# Reading a nanobody interface on archaeal Rpo6

The surface covered by this nanobody has three parts: a proline-containing loop, a helix that mixes hydrophobic and charged side chains, and a strand whose backbone is open to hydrogen bonding. It belongs to Rpo6, a subunit of the archaeal DNA-directed RNA polymerase.

Target sequence: MDFESREIAPQDSQVLIGPPTLTRFERARIIGSRSLQLSLGAPILVDSSKKFNDTISIAVEELNLKVLPISIRRILPNGLYQDIPIDWLK

Starting nanobody: EVQLVESGGGVVQPGRSLRLSCAASGFTFSGSIMHWVRQAPGKGLEWIGYIDDLGDTDYNPSLKSLVTISRDDSTNTLYLQMNSLRAEDTAIYYCAKLGIIIGGRLQPGDEPYWGKGTLVTVSS

Predicted complex (target, then binder):
Amino acid sequence: MDFESREIAPQDSQVLIGPPTLTRFERARIIGSRSLQLSLGAPILVDSSKKFNDTISIAVEELNLKVLPISIRRILPNGLYQDIPIDWLK
Amino acid sequence: EVQLVESGGGVVQPGRSLRLSCAASGFTFSGSIMHWVRQAPGKGLEWIGYIDDLGDTDYNPSLKSLVTISRDDSTNTLYLQMNSLRAEDTAIYYCAKLGIIIGGRLQPGDEPYWGKGTLVTVSS
């Protein structure tokens, strides 16, 4: 698909593309990506004194505590998109 | 090759109901999250809603009472049921697979796709 991307700029935490929640697909992608980063030596962003069994558990905790400085980009087929900080999503 | 083919559009009187279909091929439909979007004449695209791989749906709040999205994974078909149609519902309706970027990289299988659309004209 060959198109020019354009951002929709919302006012104050308004999600304009898709639901106001993190979809199950988006959540799985974030956890998978973060777990891989942790396996490659990225610093843990949650209290490491808590016992974790694997990098997936760490990534889940980081996501649930909203300490990951991550945005998702939801892209419509015509090239319009919104970058949504995950702390805007329930 | 991914293909999304919408059908079921046409001219319909206000107040009537209409069901659109979207036949999907070229990807694993049963594992995908699918969306409906529309574009009225002279307007931008409007997101209608989505259905996930488990059949759970969510909708644009302004349209929530008027539409229902469903899927049939055995036939690779996405549906949009629209009720109580109004002249303002006149639009080209597209089924779509939205693109998602996390961490600055578009992963294989996260590319956006849409069909050619199906025209719905609500005319008195």

Nothing here is measured: the structures are predicted, and each effect on binding is a computed judgement of the modelled interface.

Residues are numbered sequentially along each chain, not by an antibody scheme. Rpo6 residues are marked as the target's, and all others belong to the nanobody, whose variable loops are CDR1, CDR2 and CDR3. Each variant is built from, and compared with, the current lead, initially the starting nanobody.

## Asp52→Tyr + Gly99→Met + Asp110→Ile

This variant is predicted to bind worse. In the current lead, Asp52 and Asp110 form salt bridges with target Arg24 and Arg29, respectively, while Gly99 pairs its backbone with target Ile75. Lost charge or crowding beside the strand could be responsible, but the variant cannot be placed reliably on the target.

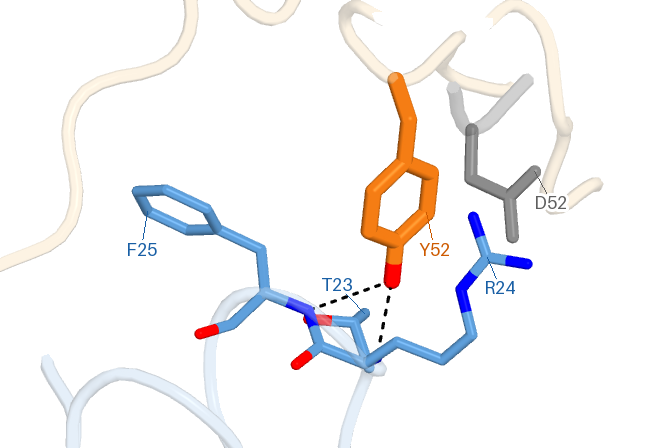
Asp52→Tyr beside target Thr23, Arg24 and Phe25, with the old side chain gray, the new one orange and target residues blue. These views use one predicted model apiece and draw its polar contacts as dashes; some don't hold up in repeat predictions, and the text doesn't count them.

## Tyr50→Asn + Asp58→Ser + Asp110→Ser

Predicted affinity is about the same, so the current lead stays. In CDR2, positions 50 and 58 still touch target Pro19, although the shorter Asn50 no longer reaches target Thr23. Ser110 keeps its contact with target Phe25 but gives up the salt bridge. That bridge appears dispensable here, though contacts also shift elsewhere and may compensate.

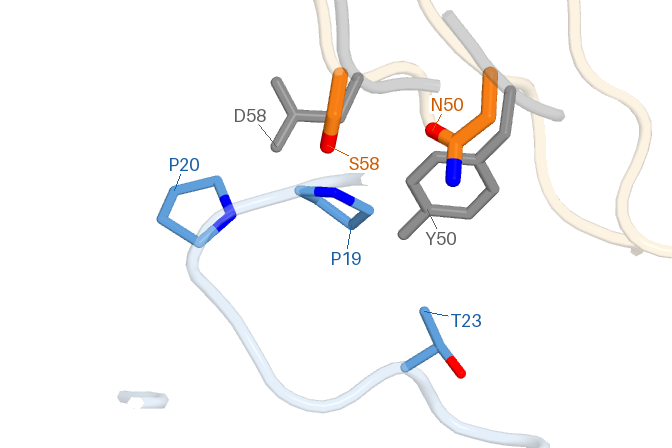
Tyr50→Asn + Asp58→Ser near target Pro19, Pro20 and Thr23.

## Tyr50→Arg + Leu54→Tyr

These CDR2 substitutions are predicted to impair binding. Tyr50 ordinarily rests on target Pro19 and Thr23, and Leu54 on target Arg24. A new positive charge and a bulky ring may suit the surroundings of that arginine poorly, although the new contacts are uncertain.

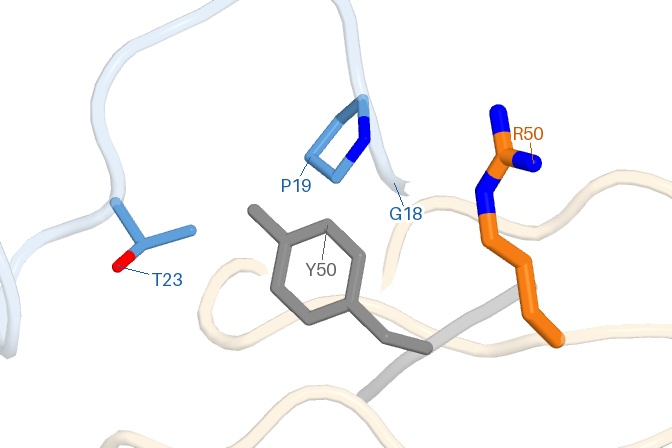
Tyr50→Arg beside target Gly18, Pro19 and Thr23.

## Leu54→Val + Gly99→Ser + Ile102→Met

Predicted affinity falls. Valine shortens the side chain that meets target Arg24, serine adds bulk beside the target strand, and flexible methionine replaces a branched residue nestled against target Arg29, Ile30 and Ile72. Without a dependable model of the complex, none can be singled out.

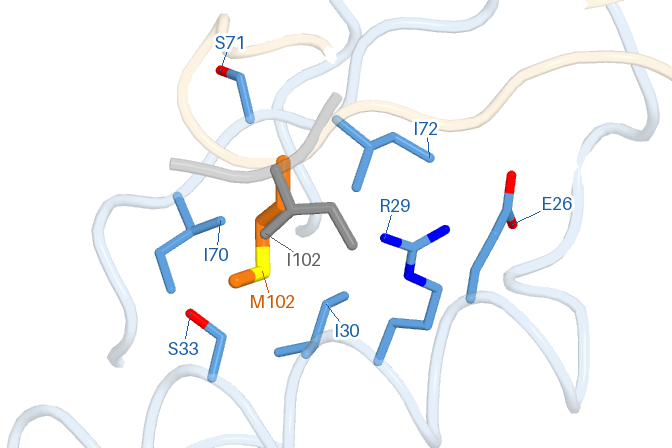
Ile102→Met among target residues including Arg29, Ile30 and Ile72.

## Leu54→Glu + Leu106→Ser + Pro108→Ala

This set leaves predicted binding essentially unchanged and is not kept. Glu54 replaces packing against target Arg24 with a salt bridge, plausibly an even trade because arginine offers both a hydrocarbon stem and a charged tip. Positions 106 and 108 in CDR3 have little or no target contact before or after.

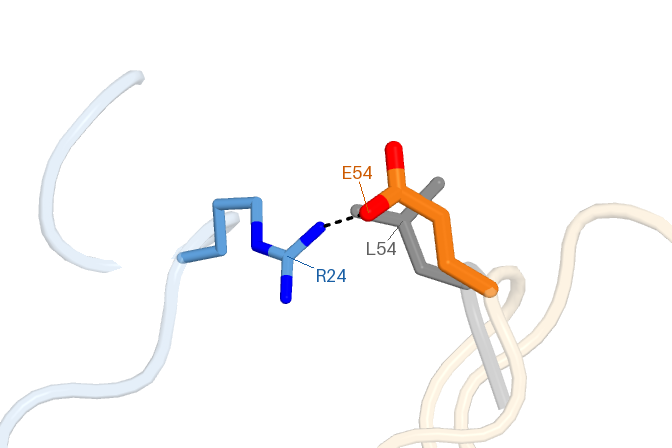
Leu54→Glu next to target Arg24.

## Ile102→Pro + Asp110→Thr + Tyr113→Leu

With these CDR3 substitutions, the nanobody is predicted to bind more weakly. Proline restricts the backbone where Ile102 spans the target's helix and strand, making it a reasonable suspect. Threonine also removes the charge paired with target Arg29, whereas Tyr113 only grazes target Pro77 to begin with. The variant's position is too uncertain to settle the cause.

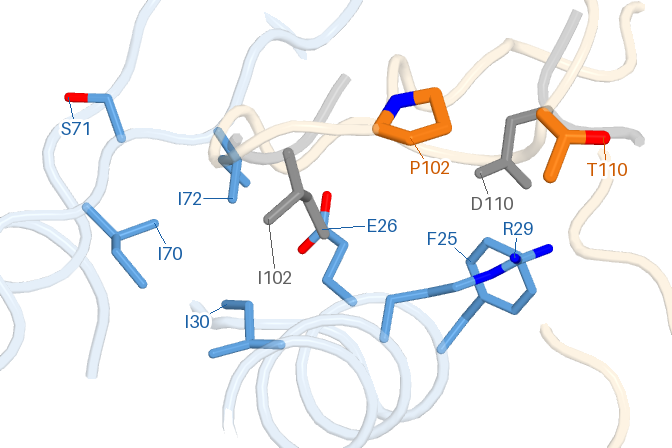
Ile102→Pro + Asp110→Thr, overlaid on the current lead's pose, near target Phe25, Arg29, Ile30 and Ile72.

## Asp52→Asn + Ile100→Leu

The pair is predicted to bind worse. Asparagine cannot reproduce the salt bridge from Asp52 to target Arg24, and leucine moves the branch point of a side chain lying against target Phe25 and Glu26. No trustworthy arrangement emerges, but the result suggests that charge or shape matters even at constant size.

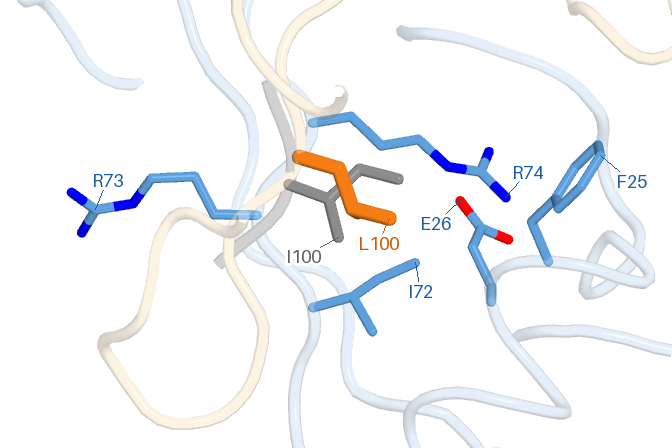
Ile100→Leu near target Phe25, Glu26 and Arg74.

## Ile33→Glu + Leu98→Ile + Gln107→Leu

Predicted affinity rises, and this variant becomes the current lead. In CDR1, Ile33 simply touches target Phe25. Glu33 keeps that contact and adds hydrogen bonds to target Thr23 and the backbone of target Arg24 and Phe25. A carboxylate suits the beginning of a helix, where backbone NH groups lack their usual partners.

In CDR3, Ile98 retains the contact with target Leu76 and also reaches target Ile17 and Arg74. Position 107 still only brushes target Arg29. Positions 33 and 98 are therefore the likelier contributors, despite some packing lost elsewhere, but their effects cannot be separated.

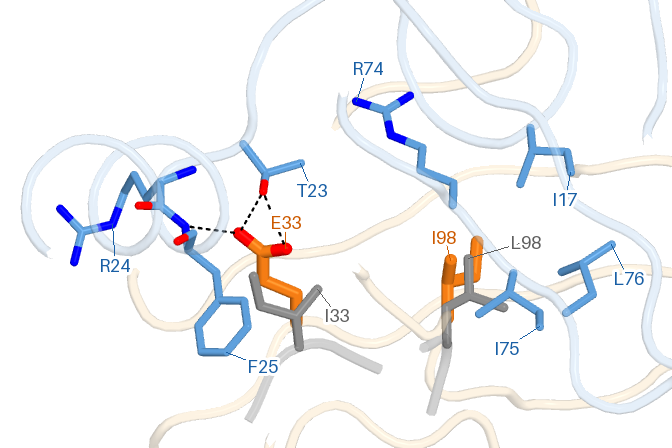
Leu98→Ile + Ile33→Glu with target Ile17, Thr23, Arg24, Phe25, Arg74 and Leu76.

## Ile100→Trp + Leu107→Gln

This variant is predicted to bind more tightly and takes over as the current lead. The large Trp100 ring keeps the contacts with target Phe25 and Glu26 and extends to target Arg29, which the restored Gln107 also lies against. Glu33 loses its backbone hydrogen bonds in this model, so broader coverage of the helix may outweigh that loss.

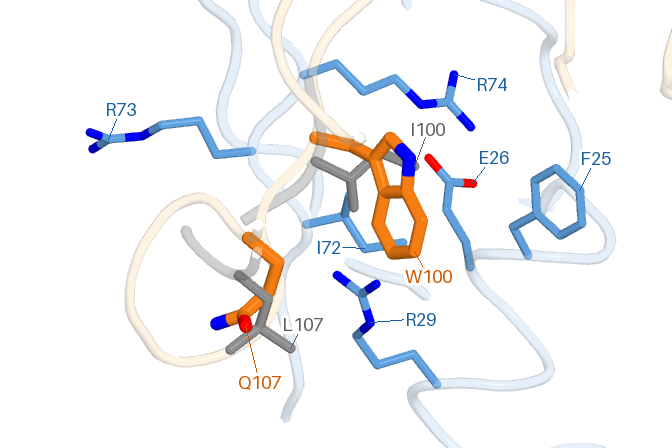
Ile100→Trp + Leu107→Gln around target Phe25, Glu26 and Arg29.

## Trp100→Ile + Gly103→Phe + Asp110→Ala

Together these substitutions are predicted to improve binding, and all are carried forward. Gly103 has no lasting target contact, whereas Phe103 lies against target Ser33, Gln37 and Ile70, extending the interface along the helix. Ala110 exchanges the salt bridge with target Arg29 for nonpolar contact with target Phe25.

Returning to Ile100 also gives up a contact with target Arg29, but Ile102 now meets that residue. The surface newly covered by Phe103 is an attractive explanation, although no variant isolates it.

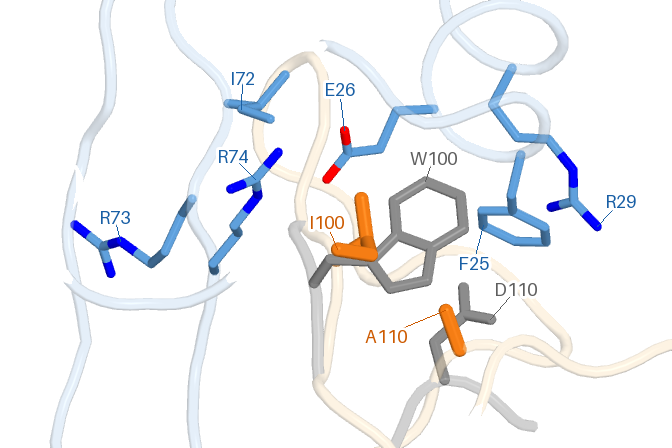
Trp100→Ile + Asp110→Ala near target Phe25, Glu26 and Arg29.

## Asp53→Glu + Ile98→Glu + Ile101→Glu

Predicted affinity falls sharply. Asp53 pairs with target Arg24, and glutamate at least preserves its charge. The other substitutions put carboxylates where Ile98 meets target Ile17, Arg74 and Leu76, and where Ile101 lies along target Arg73. Burying charge may be costly despite the nearby arginines, though no reliable complex is available to show this.

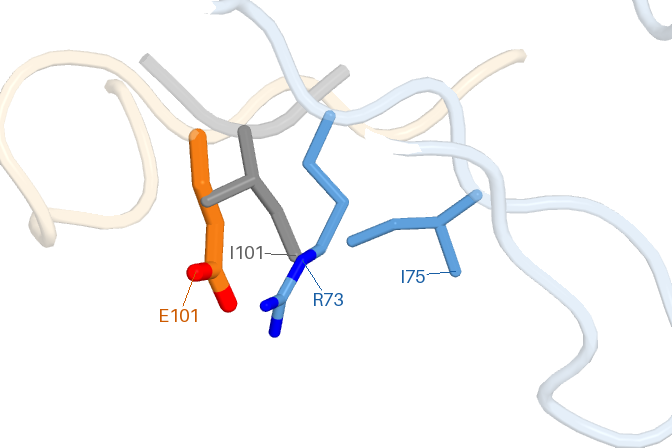
Ile101→Glu beside target Arg73 and Ile75.

## His35→Val + Tyr50→His + Asp52→Trp

This combination is predicted to bind far worse. In the current lead, His35 and Asp52 make only glancing target contacts, while Tyr50 covers target Pro19 and Thr23. A smaller ring at 50 could loosen that packing, and tryptophan could crowd CDR2, but the variant's placement is unresolved.

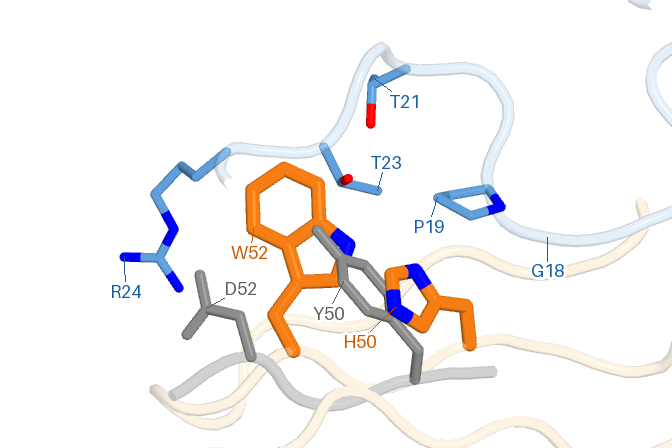
Tyr50→His + Asp52→Trp near target Pro19, Thr23 and Arg24.

## Leu54→Arg + Gly99→Tyr + Tyr113→Val

The nanobody is predicted to bind much more weakly, with no well-defined bound arrangement. Arg54 may repel target Arg24, which leucine contacts, and Tyr99 may obstruct backbone pairing with target Ile75. Tyr113 has only marginal contact with target Pro77, so its replacement is a less obvious cause.

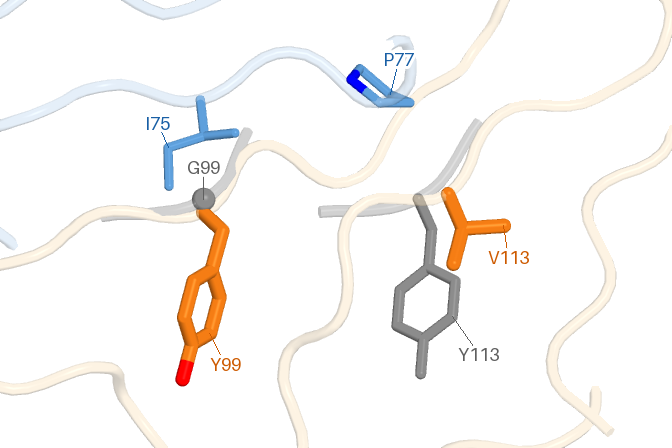
Gly99→Tyr + Tyr113→Val beside target Ile75 and Pro77.

## His35→Tyr + Asp58→Ile

These substitutions are predicted to impair binding. Tyr35 in CDR1 sits more fully against target Gly18 and Pro19 than histidine does, and Ile58 keeps the contact with target Pro19. The framework gains contacts too, but Glu33 loses its hydrogen bond and packing with target Thr23, and Ile98 parts from target Ile17. Added packing may thus displace more valuable interactions.

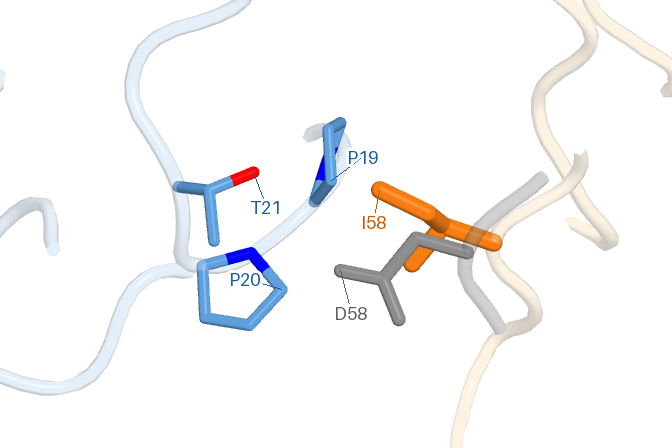
Asp58→Ile next to target Pro19, Pro20 and Thr21.

## Glu33→Leu + Ile98→Phe + Pro112→Gly

Here predicted affinity falls steeply. Leucine cannot make the side-chain hydrogen bonds of Glu33, phenylalanine may be too large for the space by target Ile17 and Leu76, and glycine removes a rigid ring resting on target Ile75 and Pro77. These are inferences from the current lead, since the variant has no dependable pose.

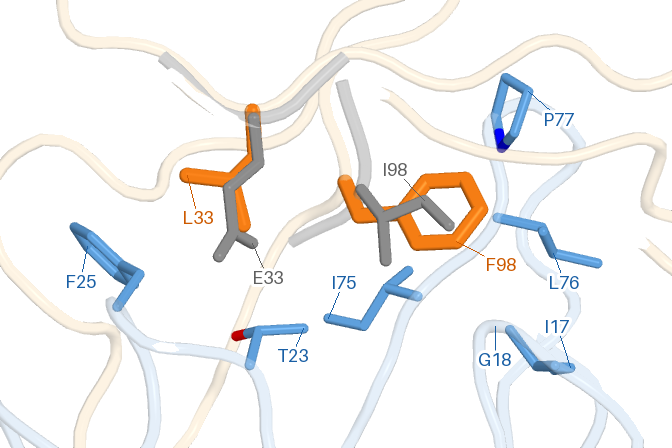
Ile98→Phe + Glu33→Leu with target Ile17, Thr23, Phe25 and Leu76.

## Ile101→Val + Phe103→Leu + Gln107→Asn

Trimming these CDR3 side chains is predicted to impair binding severely. In the current lead, Ile101 touches target Arg73, Phe103 covers target Ser33, Gln37 and Ile70, and Gln107 meets target Phe25 and Arg29. The smaller replacements may fall short of those partners, although their own contacts cannot be assigned.

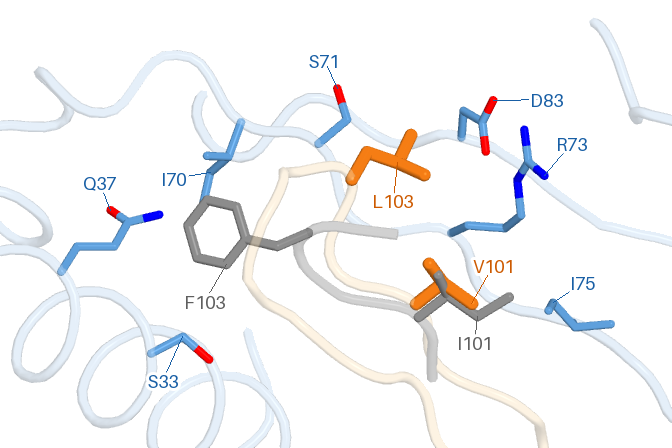
Phe103→Leu + Ile101→Val near target Ser33, Gln37, Ile70 and Arg73.

## Tyr50→Phe + Ile98→Arg + Ile100→Pro

This variant is predicted to bind far more weakly, and its position on the target is unclear. Phe50 lacks only a hydroxyl, but Arg98 brings positive charge to a largely hydrophobic site beside target Arg74. Pro100 may distort the backbone between Gly99 and Ile101, which hydrogen-bond to target Ile75 and Arg73.

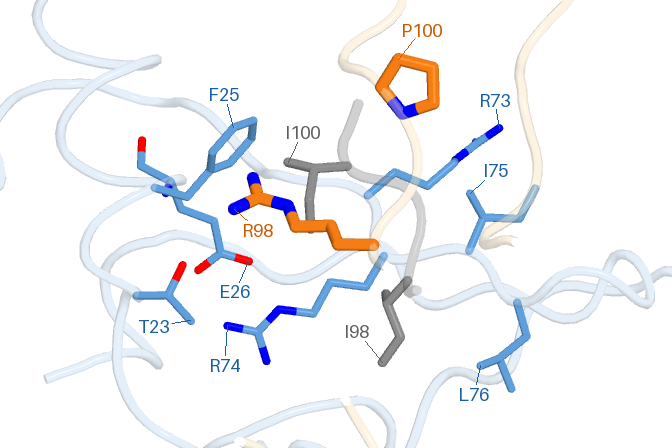
Ile98→Arg + Ile100→Pro, overlaid on the current lead's pose, near target Phe25, Glu26, Arg74 and Leu76.

## Glu33→Ile + Ile100→Thr

The pair is predicted to bind much worse. Both new side chains still touch target Phe25. However, Ile33 loses the hydrogen bonds to target Thr23 and the target Phe25 backbone, and the smaller, more polar Thr100 no longer reaches target Glu26. This fits a role for glutamate at the start of the helix, though either substitution could account for the loss.

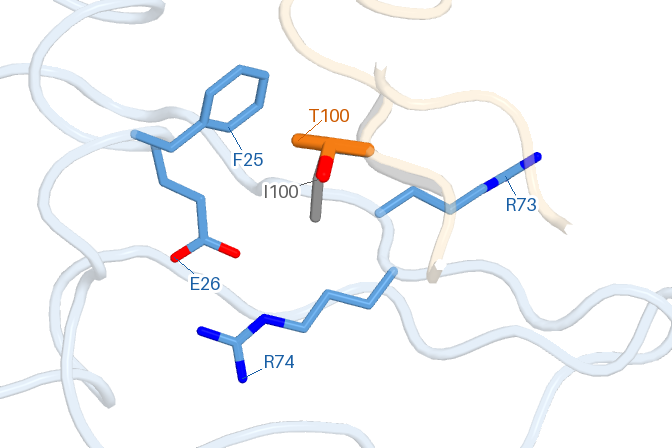
Ile100→Thr beside target Phe25, Glu26, Arg73 and Arg74.

## Ile33→Glu + Leu98→Ile + Gly103→Phe + Asp110→Ala

The best design overall is the lead produced by Trp100→Ile + Gly103→Phe + Asp110→Ala. It differs from the start at Glu33, Ile98, Phe103 and Ala110, since positions 100 and 107 have returned to their original residues. It is predicted to bind far better than the starting nanobody, with moderate confidence in the modelled interface.

Final nanobody: EVQLVESGGGVVQPGRSLRLSCAASGFTFSGSEMHWVRQAPGKGLEWIGYIDDLGDTDYNPSLKSLVTISRDDSTNTLYLQMNSLRAEDTAIYYCAKIGIIIFGRLQPGAEPYWGKGTLVTVSS

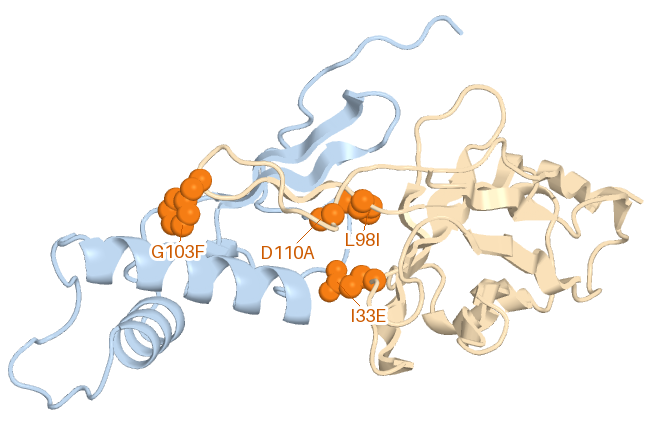
The final complex, with the target pale blue, the nanobody pale orange and side chains that differ from the start as orange spheres.

## What Rpo6 asks of a binder

The predictions favor a CDR3 that pairs with the target strand through the backbones of Gly99 and Ile101. Around that pairing, they favor branched hydrophobic side chains at 98 and 100 to 102, and an aromatic ring at 103. Tryptophan is also accommodated at 100, and position 110 can be small and uncharged. Gln107 lies against the helix, while Pro112 and Trp114 cover target Pro77.

At the start of the target helix, the favored arrangement has Glu33 accepting hydrogen bonds and Asp53 pairing with target Arg24, alongside leucine or glutamate at 54. The rings of Trp47 and Tyr50 cover target Pro19.

The predictions disfavor variants that add a side chain at 99, put charge at 98 or 101, introduce proline at 100 or 102, or place arginine at 50 or 54. The same goes for replacing Asp52, making 33 hydrophobic, or shortening several CDR3 contact residues together. Because every variant combines substitutions, these preferences are patterns across the series rather than isolated effects.